Client: The target is a DUF2185 domain-containing protein from Pseudomonadota: MFDDLRLGVYCCGHVFRRERAVLLVVRDGTDWQFLCGGVDHSDPDEPYHVCIAGLLDEDGTLAEVSDLAPDAEAERQRPGADWLRTLGCH

The starting nanobody is: QLQLVESGGGLVQAGGSMRLSCAASGSFITFLSGWHRQAPGKQRELVAAINSRGTAYDDSVKGRFTISRDNTKNTVYLQMNSLKVEDTAVYYCARWKYLSPGDPYWGQGTQVTVSS

Predicted starting complex, target first:
């Protein structure tokens, strides 16, 4: 579980605008990125910085990756599916 | 240290095929992977990108080029089919961060020359 619901995290424009679900979660160091999983991020206002509470209100299953280690990532095929976790190179 | 080594370039006739490889020391999982190219007198441009969820291509190469990866070998490939003279360029393997792609990690580049 996320201990501080005011935790600032990053997201792509597709997630920010509720156009796509979060399918990829990446930790770049200690930072959190909640991503649609696409490679088509061309929004010049990215990254969007939001409170984790706002993302959890839309999709409570995101709490399932609250234990993701720094420099790791988790992906899933669709909302509600199991997360596949992978270690980063750092 | 993340290090990128391209291979597979060379000379090919128009209409031919070529496969580029980019081996990396270290994991690719926290970075976007891709290929850029730079023709003489032109700016370096994105050709293809890949992550764990999907791929994207420049419009000029869609249907002809395919990017793929093999995580067990830390290697990214670019399969180039139906090559045209205008595909002639130095091809660079690249890795960059997801949301803030600032300064990419670049390979040394491999020359691809397509003759008519």
């Amino acid at each position: 579980m996320f201990d501080d619901l005011r935790l600032g995290v990053y997201c792509c424009g597709h997630v920010f605008r509720r156009e796509r679900a979060v399918l990829l979660v990446v930790r770049d160091g200690t930072d959190w990125q909640f991503l649609c999983g696409g490679v088509d991020h061309s929004d010049p206002d990215e990254p969007y910085h939001v409170c984790i509470a706002g993302l959890l209100d839309e999709d409570g299953t995101l709490a399932e990756v609250s234990d993701l280690a720094p420099d790791a990532e988790a992906e899933r095929q669709r909302p509600g599916a199991d997360w596949l976790r992978t270690l980063g190179c750092h | 240290q993340l290090q990128l080594v391209e291979s597979g370039g060379g000379l090919v006739q128009a209409g031919g095929s070529m496969r580029l490889s980019c081996a990396a020391s270290g994991s690719f999982i926290t970075f976007l992977s891709g290929w850029h190219r730079q023709a003489p007198g032109k700016q370096r441009e994105l050709v293809a990108a890949i992550n764990s969820r999907g791929t994207a291509y420049d419009d000029s190469v869609k249907g002809r080029f395919t990017i793929s990866r093999d995580n067990t070998k830390n290697t990214v490939y670019l399969q180039m089919n139906s090559l045209k003279v205008e595909d002639t360029a130095v091809y660079y393997c690249a890795r960059w961060k997801y949301l803030s792609p600032g300064d990419p990690y670049w390979g040394q580049g491999t020359q691809v020359t397509v003759s008519s």

Consultant: Every structure and binding outcome here is a computed prediction, not a measurement.

Client: Numbering sequentially along each chain, what does p.Ser100Asn do in the binder's CDR3?

Consultant: It leaves predicted binding about the same. Neither serine nor asparagine makes a lasting contact with the target. Binder Thr30 picks up contacts with target Val26 and Ala72, to no evident benefit, so the starting design remains the parent sequence.

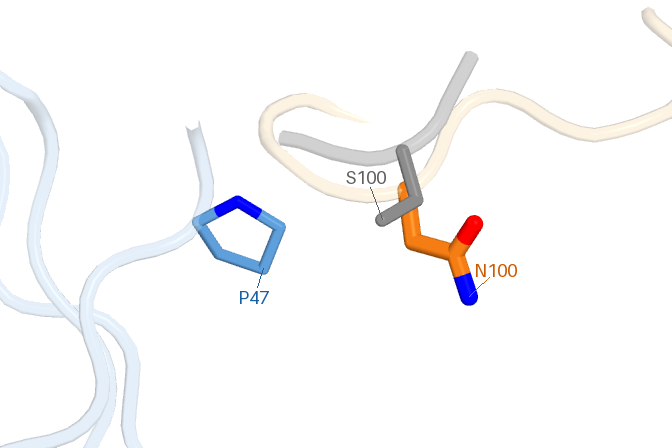
The change p.Ser100Asn is shown with target Pro47, with the old side chain gray, the new one orange and the target blue. The close-ups each come from a single predicted structure, whose polar contacts are dashed; the text goes by what most predictions agree on, which may be fewer bonds.

Client: What about p.Arg53Asn in CDR2?

Consultant: That variant comes out behind in the prediction. The arginine lies against target Leu23 and Gly37, whereas with asparagine the binder cannot be placed reliably. The shorter, polar side chain probably cannot replace the packing supplied by arginine's long hydrocarbon stem.

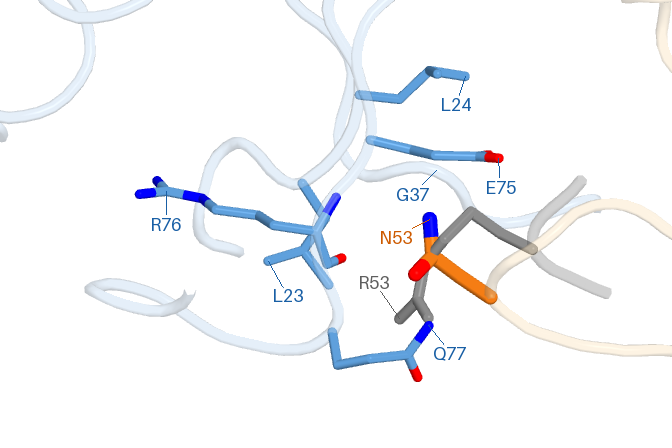
Here p.Arg53Asn appears with target Leu23, Gly37, Glu75 and Arg76.

Client: And p.Ser52His, next door?

Consultant: It is less likely to bind, by the model. Serine only grazes target Leu24, Glu73 and Glu75, and histidine yields no dependable complex. A rigid ring may fit poorly against these strand residues.

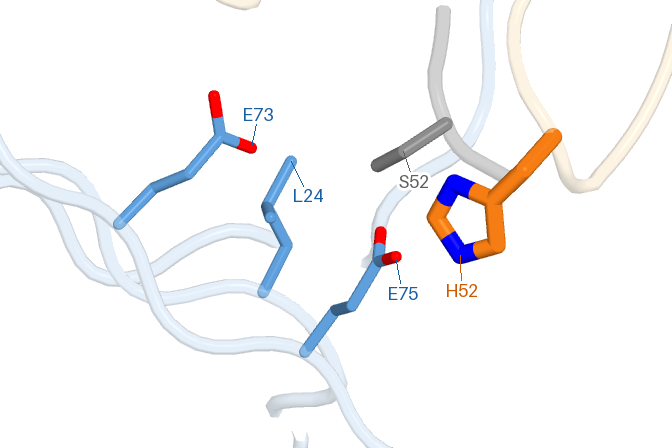
Target Leu24, Glu73 and Glu75 are drawn around p.Ser52His.

Client: How does p.Ile29Leu fare in CDR1?

Consultant: It comes out roughly level in the prediction and is not kept. Isoleucine rests on target Glu73 and Thr86, while leucine meets Gly88 instead. Moving the side chain's branch seems to trade one contact patch for another of similar value.

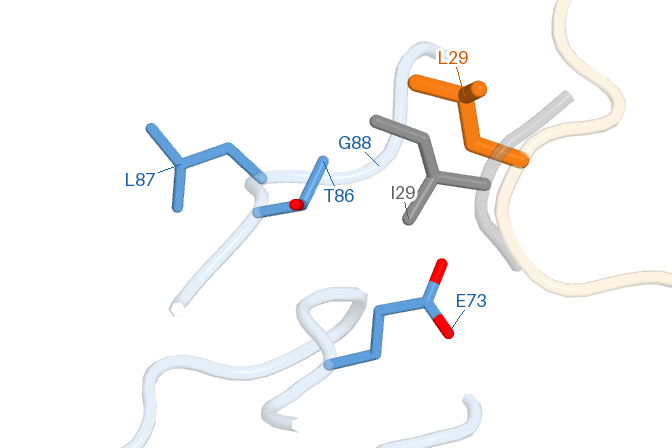
The change p.Ile29Leu is shown with target Glu73, Thr86, Leu87 and Gly88.

Client: What happens with p.Ser100Lys?

Consultant: Predicted binding hardly moves, so serine stays. Lysine forms a salt bridge with target Asp31, where serine has no regular partner. An exposed ion pair may barely repay the cost of shedding water and immobilizing a flexible side chain.

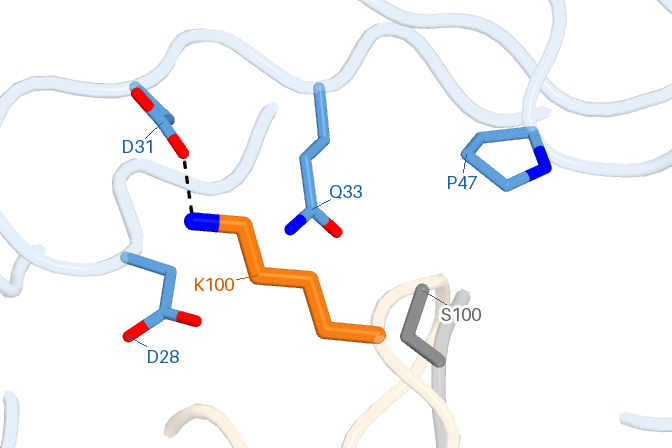
Here p.Ser100Lys appears with target Asp28, Asp31, Gln33 and Pro47.

Client: And p.Asn51Gln in CDR2?

Consultant: This change is predicted to diminish binding. Asparagine hydrogen-bonds to the backbone of target Gly37 and sits against Val39, but the glutamine variant has no convincing placement. The amide is retained, so the extra methylene probably puts it out of register with that loop.

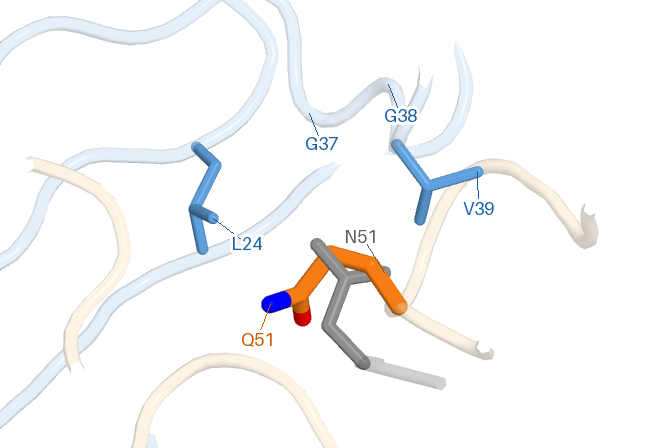
Target Leu24, Gly37, Gly38 and Val39 are drawn around p.Asn51Gln.

Client: What about p.Thr30Asp together with p.Tyr98His?

Consultant: The pair comes out behind in the prediction. In the parent sequence, Thr30 just brushes target Asp71 and Gly88, while Tyr98 covers the hydrophobic target residues Leu24, Val26 and Leu35. The variant gives no trustworthy structure. Histidine may cover that patch poorly, or aspartate may be repelled by nearby acidic groups, but the effects cannot be separated.

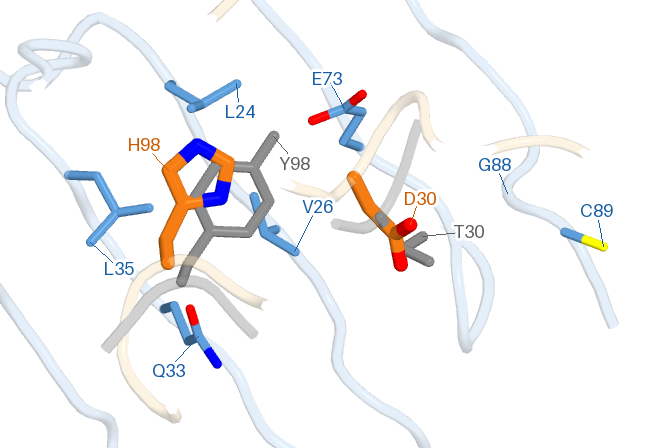
The changes p.Tyr98His and p.Thr30Asp are shown with target Leu24, Val26, Leu35, Glu73 and Gly88.

Client: How does p.Arg53Gln do?

Consultant: By the model, it is less likely to bind. Arginine's fit against target Leu23 and Gly37 gives way to an uncertain placement. Glutamine is longer than asparagine yet also falls short, suggesting that a polar amide suits this spot poorly.

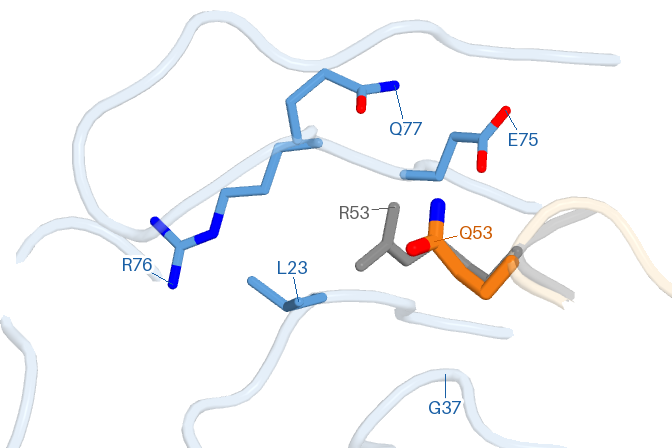
The p.Arg53Gln variant is laid onto the earlier design's pose, with target Leu23, Gly37 and Glu75.

Client: What of p.Thr30Gly with p.Ala56Asp?

Consultant: This variant comes out ahead in the prediction and becomes the parent sequence. Where threonine only skims the target, Gly30 makes a backbone hydrogen bond to target Glu73, perhaps because losing the side chain lets CDR1 approach more closely. Binder Asp56 lies against target Val39, as alanine does. Elsewhere, binder Ile29 gains target Ala72 and binder Tyr98 loses target Val26. Neither change can take the credit alone.

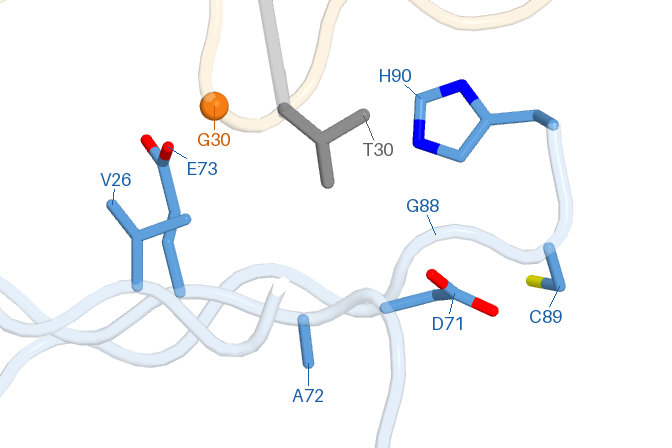
Here p.Thr30Gly appears with target Asp71, Ala72, Glu73 and Gly88.

Client: On that parent sequence, what does p.Arg53Leu do?

Consultant: It is about as likely to bind, by the model, so arginine stays. Leucine keeps the contacts with target Leu23 and Gly37 but gives up the hydrogen bond that arginine now makes to the backbone of target Arg76. Binder Lys97 also loses its packing against target Asp28. Set beside the two amides, this suggests that nonpolar contact matters more here than charge.

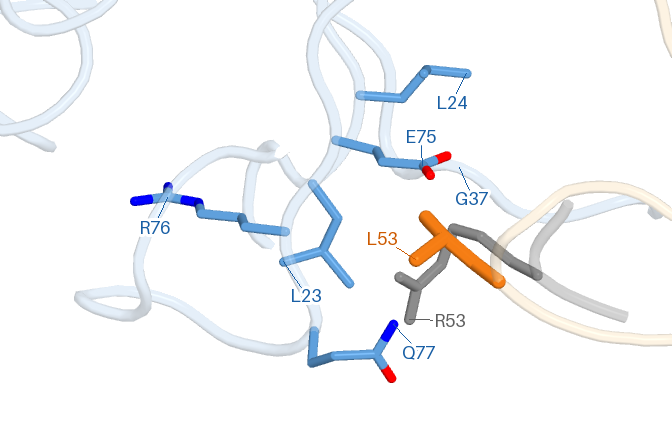
Target Leu23, Gly37, Glu75 and Arg76 are drawn around p.Arg53Leu.

Client: And p.Ala49Tyr combined with p.Gly54Pro?

Consultant: Together they are predicted to diminish binding. Both original residues lightly touch target Val39; tyrosine now presses against it, while proline has no stable contact. The binder shifts, bringing its Phe28 onto target Thr86, Gly88 and Cys89. Meanwhile binder Ile29, Asn51 and Arg53 lose their packing with target Thr86, Val39 and Leu23, respectively. Either tyrosine's bulk or proline's constrained backbone could be responsible.

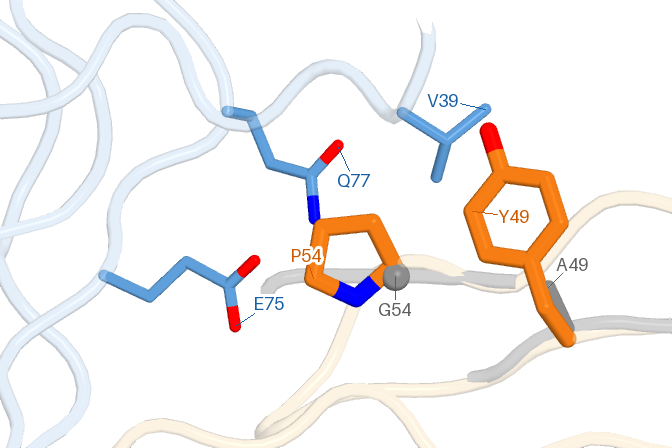
The changes p.Ala49Tyr and p.Gly54Pro are shown with target Val39, Glu75 and Gln77, with the old binder laid onto the new pose.

Client: How does p.Ser52Lys fare?

Consultant: It is predicted to boost binding and joins the parent sequence. Serine at this stage hydrogen-bonds to target Glu75. Lysine lies along that residue, forms a salt bridge with target Glu73 and hydrogen-bonds to target Thr86. A long, flexible, positive side chain seems to suit this acidic strand in a way that the shorter, mostly neutral histidine does not.

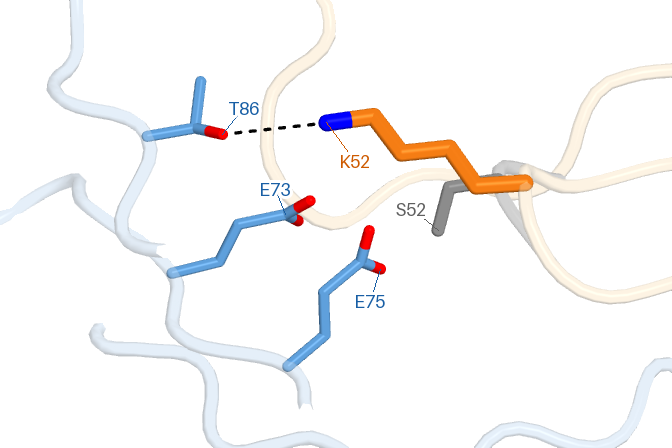
Here p.Ser52Lys appears with target Glu73, Glu75 and Thr86.

Client: What about p.Arg53Leu again, now with p.Pro101Phe?

Consultant: This variant is more likely to bind, by the model, and both changes carry forward. Proline has no persistent partner, whereas Phe101 reaches target Tyr10, Gln33 and Pro47, a surface well suited to an aromatic ring. Binder Leu53 keeps target Leu23 and Gly37 and adds Glu75, without the bond to Arg76. Binder Ala49 also settles against target Val39. Since leucine alone is neutral in the earlier variant, phenylalanine is the likelier source of the gain, though the parent sequence differs.

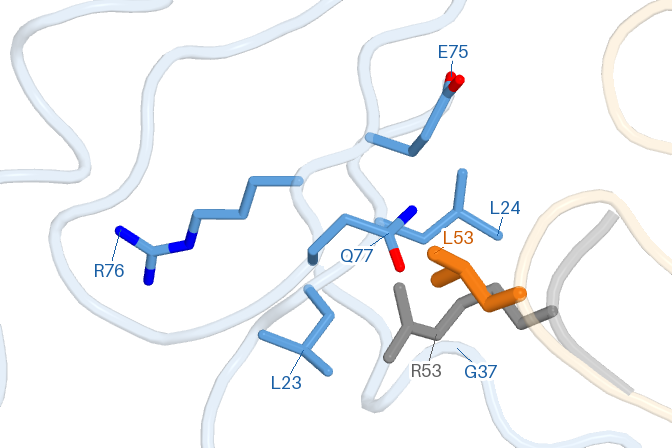
The change p.Arg53Leu is shown with target Leu23, Leu24, Gly37 and Glu75.

Client: What happens with p.Ile50Phe and p.Asp56Thr?

Consultant: They come out far behind in the prediction. Locally little differs: binder residue 50 still only grazes target Val39, and residue 56 still rests on it. However, binder Asn51 loses its packing with that valine, and binder Phe101 loses target Gln33. Those losses do not readily explain so large a drop, and neither change can be singled out.

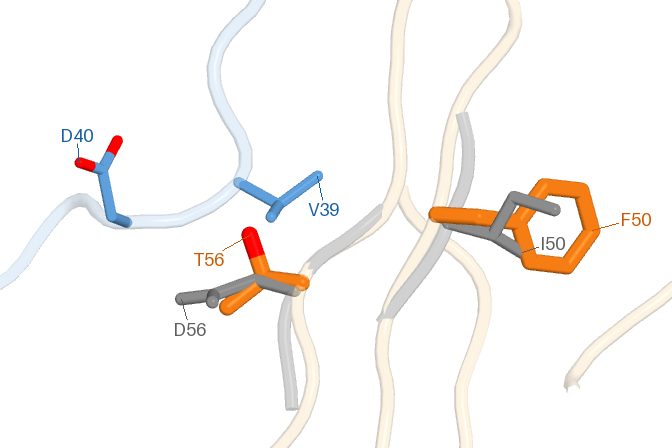
Target Val39 and Asp40 are drawn with p.Asp56Thr and p.Ile50Phe.

Client: And p.Asn51His?

Consultant: It is predicted to diminish binding sharply. Histidine contacts target Leu24, abandoning asparagine's hydrogen bond to the Gly37 backbone and its contact with Val39. A new contact between binder Ile29 and target Gly88 does not compensate. With glutamine also behind, this target loop appears to need asparagine's particular reach and geometry.

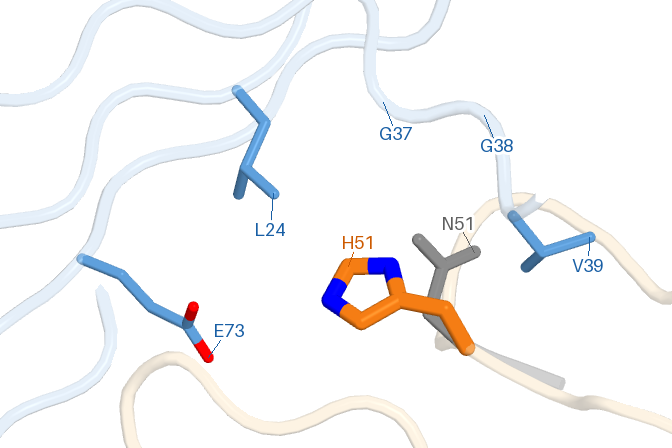
Here p.Asn51His appears with target Leu24, Gly37, Gly38 and Val39.

Client: What does p.Leu32Ile do in CDR1?

Consultant: It comes out ahead in the prediction and enters the parent sequence. Both side chains sit against target Val39, so the contacts do not explain the gain. Branching closer to the backbone may give a snugger fit or steady the loop.

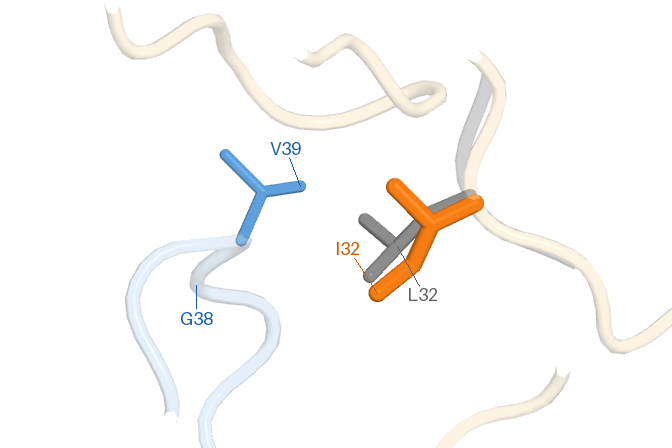
The change p.Leu32Ile is shown with target Gly38 and Val39.

Client: How about p.Tyr98Phe with p.Leu99Gln in CDR3?

Consultant: That variant is far less likely to bind, by the model. In the parent sequence, Tyr98 covers target Leu24, Val26 and Leu35, and Leu99 nestles among target Cys11, Cys12, Gln33, Leu35, Glu46 and Pro47. Phenylalanine leaves Leu24 and Val26 for much of leucine's site, plus target His41. Glutamine lands on target Tyr10, Gln33 and Pro47, and binder Phe101 loses the first two, although binder Lys52 gains packing with target Glu73. The loop may rearrange to avoid burying a polar glutamine, but the missing tyrosine hydroxyl could also matter.

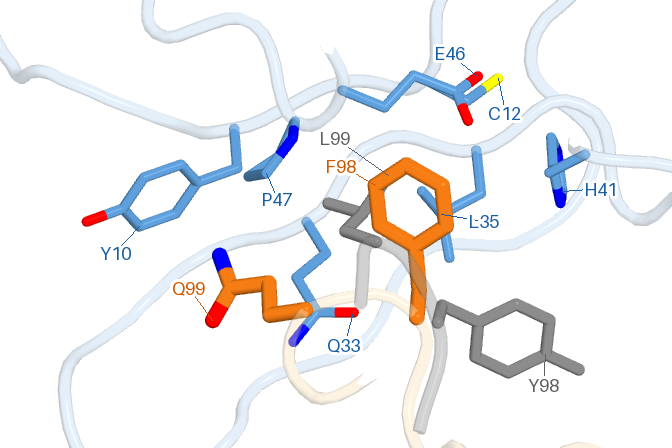
Target Tyr10, Cys12, Gln33, Leu35, His41, Glu46 and Pro47 are drawn around p.Tyr98Phe and p.Leu99Gln.

Client: Which design is best overall?

Consultant: The one carrying p.Thr30Gly, p.Leu32Ile, p.Ser52Lys, p.Arg53Leu, p.Ala56Asp and p.Pro101Phe. It comes out far ahead of the starting design in the prediction, with a confidently modelled interface.

Its sequence is: QLQLVESGGGLVQAGGSMRLSCAASGSFIGFISGWHRQAPGKQRELVAAINKLGTDYDDSVKGRFTISRDNTKNTVYLQMNSLKVEDTAVYYCARWKYLSFGDPYWGQGTQVTVSS

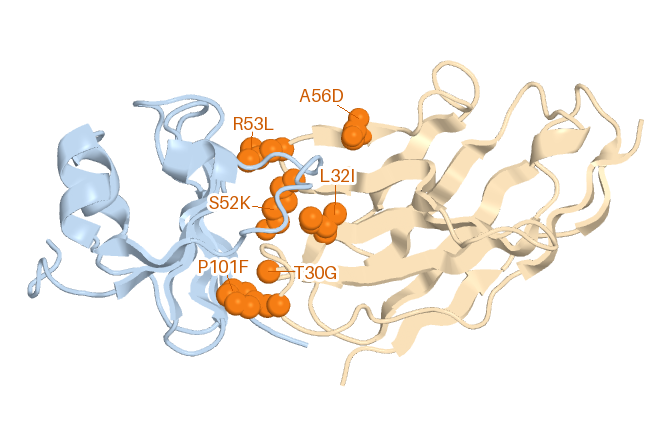
The whole final complex is shown with the target pale blue, the binder pale orange and the side chains that differ from the start as orange spheres.

Client: What does this target want from a binder?

Consultant: The predictions favor hydrophobic and aromatic side chains in CDR3: Tyr98 over target Leu24, Val26 and Leu35, Leu99 against target Cys11, Cys12 and their neighbors, and Phe101 on target Tyr10, Gln33 and Pro47. Beside them, binder Lys97 pairs with target Asp28.

At the target loop containing Gly37 and Val39, they favor binder Asn51 for its hydrogen bond to the backbone, with binder Ile32, Ala49 and Asp56 gathered around the valine. Binder position 53 does best with a hydrocarbon surface, from leucine or arginine, against target Leu23. Around target Glu73 and Glu75, the favored binder offers a long, positive Lys52, a backbone hydrogen bond from Gly30 and an aliphatic residue at 29.

The predictions argue against glutamine or histidine at binder position 51, histidine at 52 and amides at 53. They also disfavor Asp30 with His98, Tyr49 with Pro54, Phe50 with Thr56, and Phe98 with Gln99, each judged only as a pair. Position 100 gains little even from a salt bridge, so an added charge appears to pay where the side chain also packs and hydrogen-bonds, as Lys52 does.